# Mutational analysis of a minibinder against phosphoglycolate phosphatase

The binder covered a largely helical surface of a Bacillota phosphoglycolate phosphatase, where alanines and serines lay among larger nonpolar and charged side chains. All structures and binding outcomes described here were computed rather than measured.

Target sequence: MKLVVCFPGIGYHCDKPLLYYSRKLAACAGYDHTLLLQYTYHKDGLRGSPAALREAFDTLYAQAEAQLSAVDWPQYDDVLFLSKSIGTAVSAAFAQRHGIPCRQILYTPLSLTFAFAPQNALAFLGTADSWSDVSSVAAAARANGTPLCLYENANHSLETGNVLHDLATLQDVMQKTQTFIADTLH

Starting binder, 63 residues: VSFRMTATIAGVERTFPVDESYVNYVRFLAQWIAEFGGTEAERRRLADYLDAVDEYERRKAAQ

This is the structural model for those sequences.
Amino acid sequence: MKLVVCFPGIGYHCDKPLLYYSRKLAACAGYDHTLLLQYTYHKDGLRGSPAALREAFDTLYAQAEAQLSAVDWPQYDDVLFLSKSIGTAVSAAFAQRHGIPCRQILYTPLSLTFAFAPQNALAFLGTADSWSDVSSVAAAARANGTPLCLYENANHSLETGNVLHDLATLQDVMQKTQTFIADTLH
Amino acid sequence: VSFRMTATIAGVERTFPVDESYVNYVRFLAQWIAEFGGTEAERRRLADYLDAVDEYERRKAAQ
């Protein structure tokens, strides 16, 4: 059986374009079992400090533990994690701490994500992403052996503000996502 | 200072560039783990990264 689990970001839920289209691609590829995580988290006053990031991570990780506690992982012979922003750190930490063999797609990862050494992963990042030190995230990805696709002038949503350009960007991201999902050589 | 290093990171041999961006990432991660904690596996991985930082600093001092 094939399972896909979607780890959203704060304010970037599973119906936003990157997670919506990527999980549809997974369904087309035979991932018939789908879990969409949902967070209860208050955003006010937390942006931009290390303490706020740690509190957010701990809160969201505990909620992921609760929502995934009943999953019988051995019944799945193919597990795919789709994740966004802080959800990439939650996804990587969960896979590492539970020893789950899975593939991971990391949409706009944080520097913290690579502390958990995501394996069998593909990452996507905008060079104008204001949530990241992009050069530090790229260095972390290289040291971890994670392929990273960079999108010039794209922000934390992989968007530039030019709608038609952003649709073309989304198509390219989804093409690479589809190729990664289809690749069985890991 | 920029060079490629082959090192064992958490039991896996990897070759990667070591430059100022790498050093900045590892120092931030070290401070993060020191302030907020980390698992034993996370601390061991950090130690492996810090070995490459030591080589960077050695080469920078020899410049």
């Amino acid at each position: 059986m094939k399972l896909v689990v979607c780890f959203p970001g704060i304010g970037y839920h599973c119906d936003k374009p990157l997670l919506y289209y990527s999980r549809k691609l997974a369904a087309c590829a035979g991932y018939d079992h789908t879990l969409l995580l949902q967070y209860t988290y208050h955003k006010d006053g937390l942006r931009g400090s290390p303490a706020a990031l740690r509190e957010a991570f701990d809160t969201l990780y505990a909620q992921a533990e609760a929502q995934l506690s009943a999953v019988d992982w051995p019944q799945y012979d193919d597990v795919l994690f789709l994740s966004k922003s802080i959800g990439t750190a939650v996804s990587a930490a969960f896979a590492q701490r539970h020893g789950i063999p899975c593939r991971q797609i990391l949409y706009t990862p944080l520097s913290l994500t690579f502390a958990f050494a995501p394996q069998n992963a593909l990452a996507f990042l905008g060079t104008a992403d204001s949530w990241s030190d992009v050069s530090s995230v790229a260095a972390a990805a290289r040291a971890n052996g994670t392929p990273l696709c960079l999108y010039e002038n794209a922000n934390h949503s992989l968007e530039t503000g030019n709608v038609l350009h952003d649709l073309a960007t989304l198509q390219d991201v989804m093409q690479k996502t589809q190729t990664f999902i289809a690749d069985t050589l890991h | 200072v920029s060079f490629r290093m082959t090192a064992t990171i958490a039991g896996v041999e990897r070759t990667f560039p070591v430059d100022e961006s790498y050093v900045n990432y590892v120092r931030f991660l070290a401070q993060w783990i020191a302030e907020f904690g980390g698992t034993e596996a996370e601390r061991r991985r950090l130690a492996d990264y810090l070995d490459a930082v030591d080589e960077y600093e050695r080469r920078k001092a020899a410049q």

The binder's first helix ran across the target, from Ser135 and Ala143 past Phe114 to Pro50 and Arg54. Its second strand lay beside target residues 142–144, and its second helix met Phe116 and Ala117. Each variant was made from, and compared with, the best design so far, termed the current lead.

## S21D

Computational assessment placed S21D far below the current lead, the starting design. Binder Ser21, in the first helix, had packed on target Ser135. Asp21 kept that contact and added a hydrogen bond, while binder Asp19 gained a salt bridge to target Arg142 and binder Tyr49 left target Ala143. The contacts did not readily explain the decline, although stripping water from a carboxylate may have been costly.

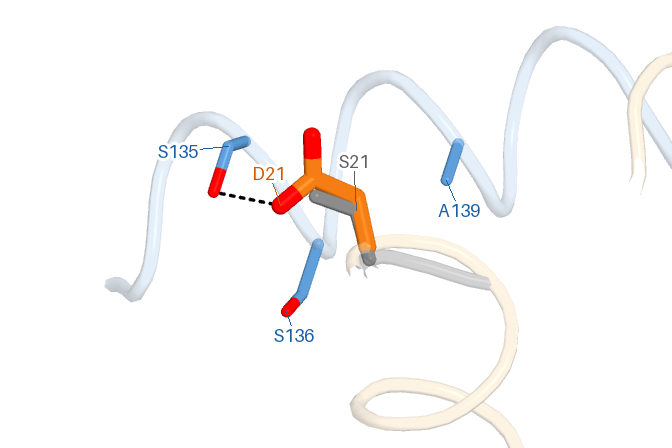
S21D near target Ser135, Ser136 and Ala139, with the old side chain in gray, the new one in orange and target residues in blue. Dashes in these pictures mark polar contacts in a single prediction; the text goes by what most predictions agree on, which may be fewer bonds.

## R14F and F36M

The variant combining R14F and F36M was predicted to be a far looser binder than the current lead. Binder Arg14, on the second strand, had hydrogen-bonded to the backbone of target Asn144, and Phe36, in the first helix, had rested on target Pro50 and Arg54. The mutations removed a hydrogen-bond donor and a flat ring together. No reliable pose emerged, and their effects could not be separated.

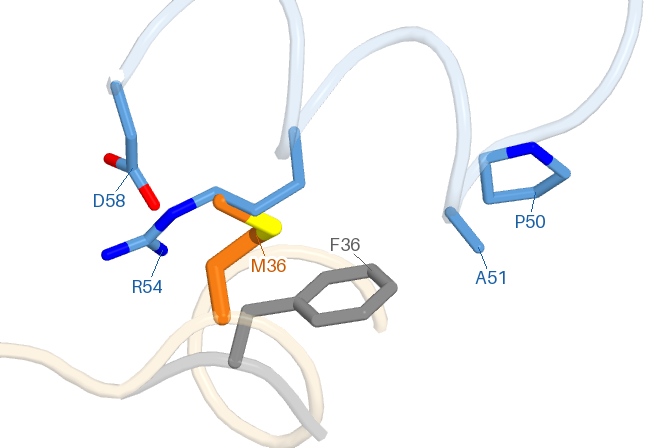
F36M superimposed on the earlier pose, near target Pro50, Ala51 and Arg54.

## L29F and F36R

The complex bearing L29F and F36R was predicted to be much looser than that of the current lead. Binder Leu29, in the first helix, had packed on target Ala115. A bulkier ring may have crowded that spot, or binder Arg36 may have been repelled by target Arg54. The binder could not be placed with confidence, leaving both explanations open.

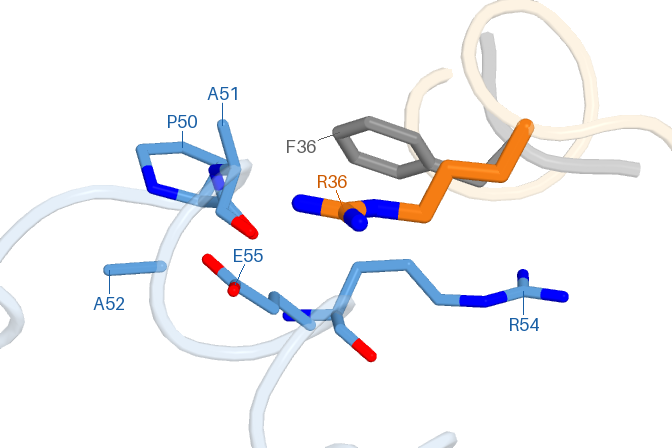
F36R superimposed on the earlier pose, near target Pro50, Arg54 and Glu55.

## N24S

With N24S, predicted binding came out weaker than for the current lead. Binder Asn24, in the first helix, had only grazed target Ser136, and Ser24 brushed both Asp133 and Ser136. The shorter side chain apparently offered little packing, and the hydrogen bond from binder Arg14 to target Asn144 also disappeared.

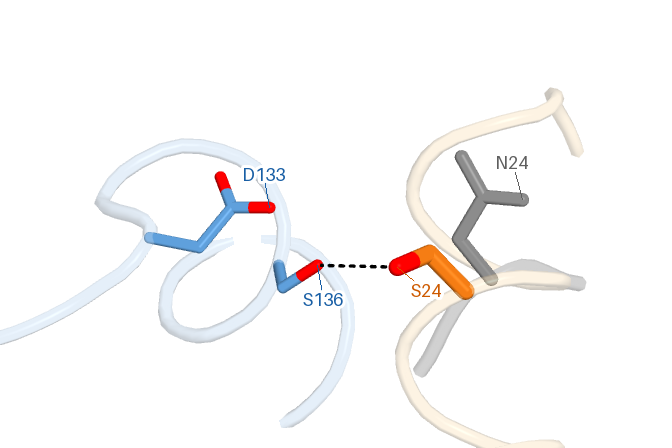
N24S near target Asp133 and Ser136.

## Y49F

Modelling placed Y49F below the current lead. Binder Tyr49, in the second helix, had packed on target Ala143, whereas Phe49 made no persistent contact. New contacts elsewhere, including binder Trp32 on target Phe57, did not compensate. Since only a hydroxyl was removed, that group probably helped hold the ring against the target.

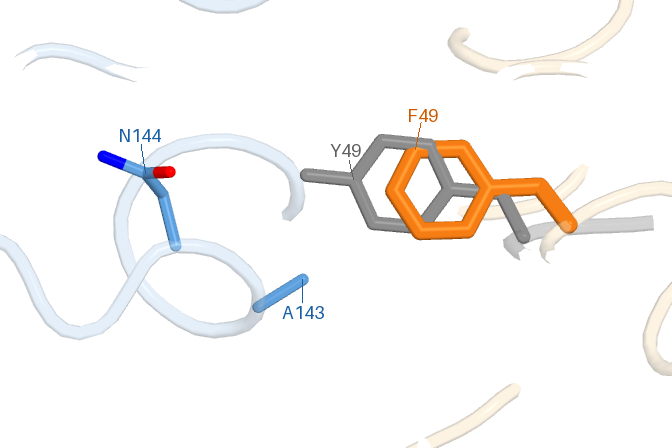
Y49F near target Ala143 and Asn144.

## Y22E and Y25R

Y22E with Y25R gave a binder expected to be much looser than the current lead. In the first helix, Tyr22 had packed on target Ala143, and Tyr25 on target Ser111, Phe114, Ser136 and Ala140. No dependable pose was found. The pair probably failed because charges replaced rings over an uncharged patch, although neither mutation was tested alone.

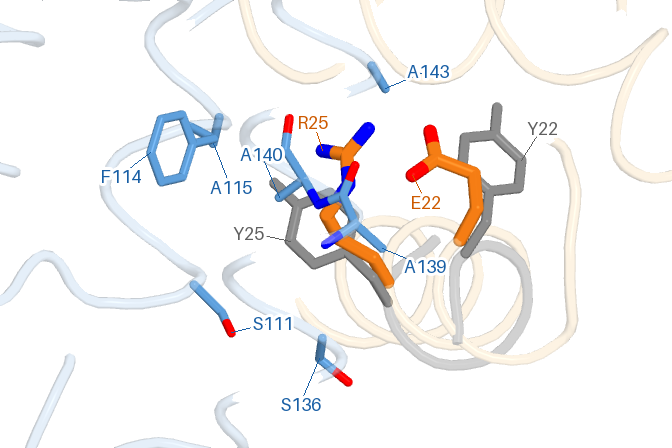
Y22E and Y25R superimposed on the earlier pose, near target Phe114, Ala140 and Ala143.

## R14F and R45S

The complex carrying R14F and R45S was computed to be far looser than that of the current lead, and its arrangement was uncertain. Binder Phe14 could not donate a side-chain hydrogen bond to target Asn144. In the second helix, Ser45 was probably too short to reach target Ala117 as Arg45 had. Either loss could have been responsible.

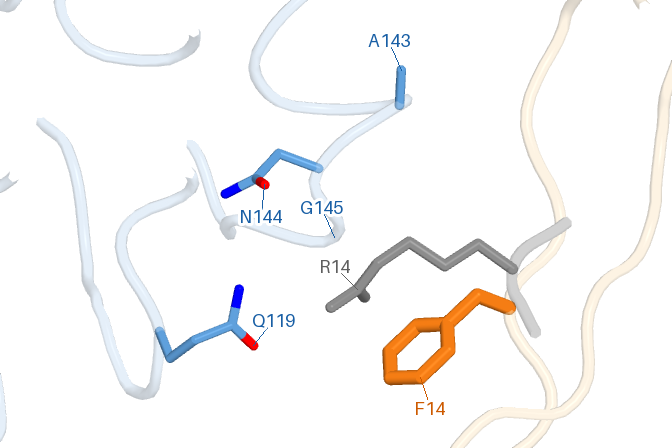
R14F superimposed on the earlier pose, near target Gln119, Asn144 and Gly145.

## Y25F and A41Q

With Y25F and A41Q, predicted binding came out far stronger than for the current lead, and both mutations were carried forward. Binder Phe25 kept the tyrosine's packing on target Ser111, Phe114, Ser136 and Ala140, perhaps sparing the cost of burying a hydroxyl. In the second helix, Gln41 reached target Gln96, where Ala41 had made no steady contact. Binder Glu42 also gained a hydrogen bond to Gln96, while Tyr49 left target Ala143. The gain could not be assigned to either mutation alone.

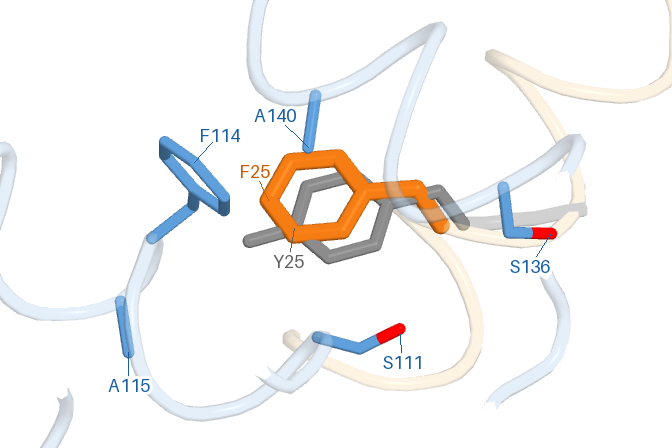
Y25F near target Ser111, Phe114, Ser136 and Ala140.

## R14E

The prediction for R14E fell far below the current lead. Binder Arg14 had packed on target Asn144 and hydrogen-bonded to its backbone, but Glu14 made no lasting contact. Binder Glu42 also lost its bond to target Gln96. Like phenylalanine, charged glutamate cannot donate a side-chain hydrogen bond, which suggested that this position needed a long donor.

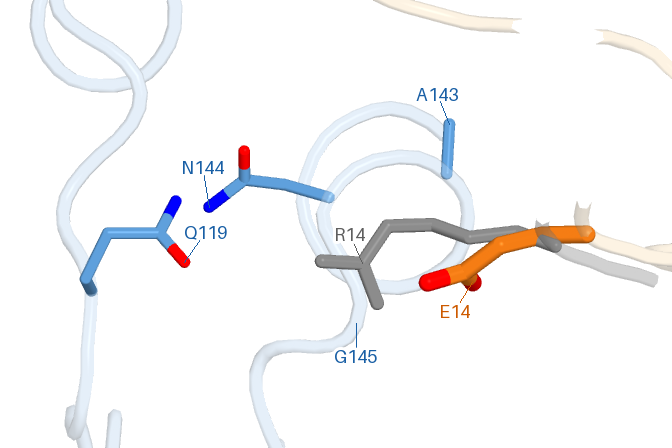
R14E near target Gln119, Asn144 and Gly145.

## W32E

W32E yielded a binder predicted to be far looser than the current lead, with no well-defined pose. Binder Trp32, in the first helix, had lain on target Leu53, Arg54 and Leu112. Although glutamate could in principle pair with the arginine, it offered little surface to the leucines, implying that nonpolar coverage mattered more here.

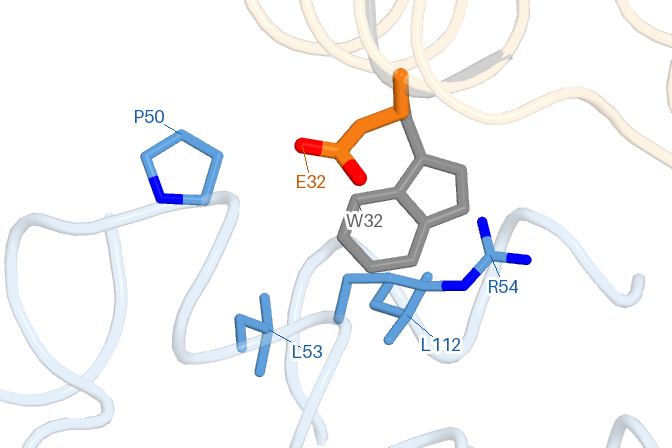
W32E superimposed on the earlier pose, near target Leu53, Arg54 and Leu112.

## F16L and F25Y

The complex bearing F16L and F25Y was expected to be much looser than that of the current lead, and no trustworthy pose was obtained. Binder Phe16, on the second strand, had packed on target Ala143, which leucine may have covered less well. F25Y restored a hydroxyl near target Phe114. Because the starting design had docked with Tyr25, suspicion fell on F16L, but its effect was not isolated.

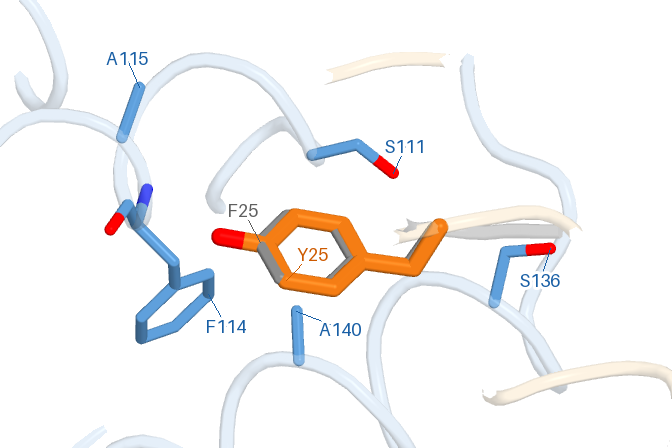
F25Y near target Ser111, Phe114, Ser136 and Ala140.

## N24Y

With N24Y, computed binding came out stronger than for the current lead, and the mutation was retained. Whereas binder Asn24 had skimmed target Ser136, Tyr24 packed on target Asp133. Binder Arg14 gained a hydrogen bond to target Gln119, and Trp32 and Phe36 gained packing on target Pro50 and Ala51, respectively, although Glu42 lost its bond to target Gln96. The large ring plausibly spanned a gap that asparagine and serine could not.

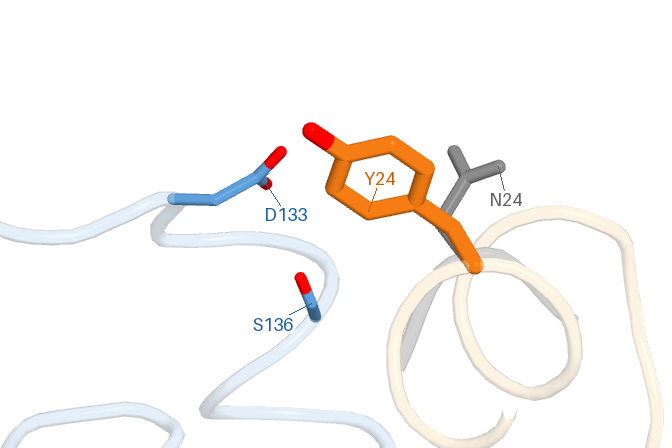
N24Y near target Asp133 and Ser136.

## S21D and Y24D

Modelling put S21D with Y24D far below the current lead. Binder Asp21 again hydrogen-bonded to target Ser135, while Asp24 replaced ring packing with a negative charge close to target Asp133. Binder Arg14 lost its bond to target Gln119, and Trp32 left target Pro50. Repulsion probably contributed, but S21D had already been strongly unfavorable alone.

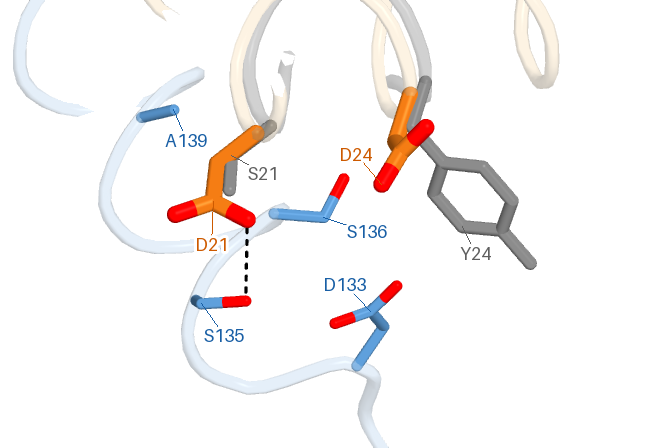
S21D and Y24D near target Asp133, Ser135 and Ser136.

## F28Y

F28Y produced a binder predicted to be about as tight as the current lead, and it was not adopted. Binder Phe28, in the first helix, had packed on target Ser111 and Leu112. Tyr28 kept only Ser111, while binder Phe16 gained packing on target Arg142. The added hydroxyl appeared to be tolerated without benefit.

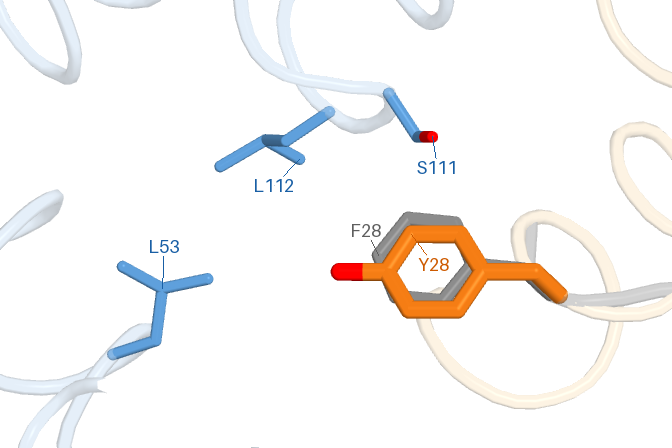
F28Y near target Leu53, Ser111 and Leu112.

## L29M and E42R

The complex with L29M and E42R was predicted to be far looser than that of the current lead, and the binder's placement was unresolved. Binder Glu42 had formed a salt bridge with target Arg97 and packed on Phe116, so arginine presumably turned attraction into repulsion. The more flexible binder Met29 may also have fitted target Ala115 less well than leucine.

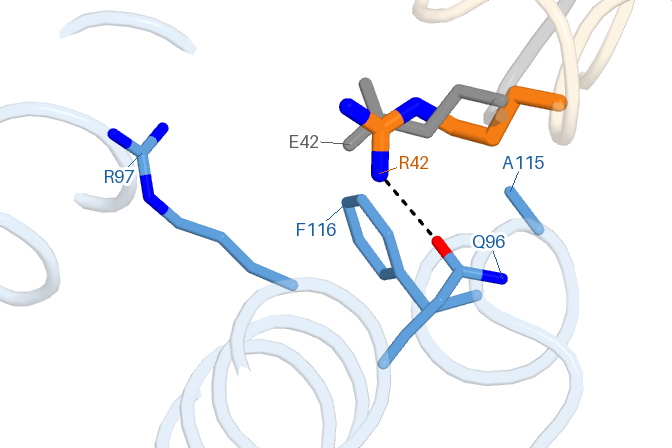
E42R near target Gln96, Arg97 and Phe116.

## F16K and E42D

With F16K and E42D, predicted binding came out much weaker than for the current lead, without a credible pose. Binder Lys16 replaced the ring on target Ala143 with a charged chain. Binder Asp42 kept its charge but may have been too short to reach target Arg97. Their contributions could not be distinguished.

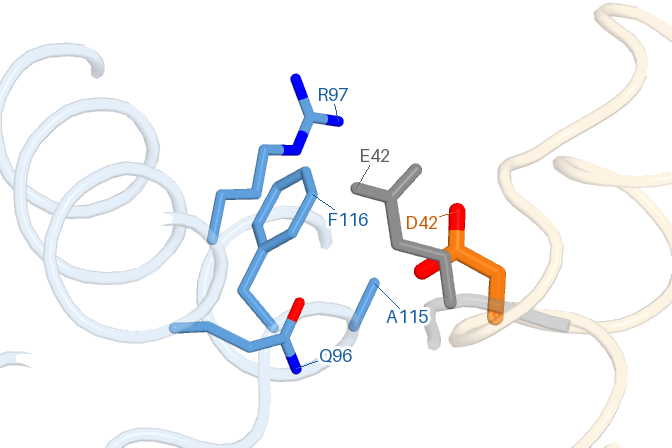
E42D near target Gln96, Arg97 and Phe116.

## Final design and preferences of the target

The best design carried N24Y, Y25F and A41Q. It was predicted to bind far better than the starting design, through a confidently modelled interface.

Final binder: VSFRMTATIAGVERTFPVDESYVYFVRFLAQWIAEFGGTEQERRRLADYLDAVDEYERRKAAQ

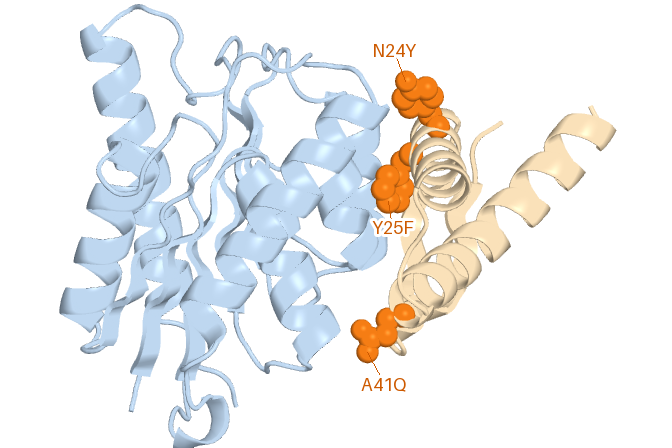
The final complex, with the target in pale blue, the binder in pale orange and side chains differing from the start as orange spheres.

The predictions favored a first helix rich in rings, with binder Trp32 over target Leu53 and Leu112, Tyr24 against target Asp133, and either phenylalanine or tyrosine at binder position 28. They also favored precise polar contacts. In the final model, binder Arg14 hydrogen-bonded to target Gln119 and the Asn144 backbone, and binder Tyr49 to target Asn144 and the Phe114 backbone.

Evidence from paired mutations was less direct. It supported Phe25 together with Gln41, nonpolar packing from binder Phe16, Tyr22, Leu29 and Phe36, and long charged side chains at Glu42, facing target Arg97, and Arg45, on target Ala117.

The predictions disfavored acidic residues at binder positions 14, 21 and 32, a small side chain at 24, and removal of the Tyr49 hydroxyl. More tentatively, they argued against charges over the uncharged patch and like charges beside target Arg54, Arg97 or Asp133.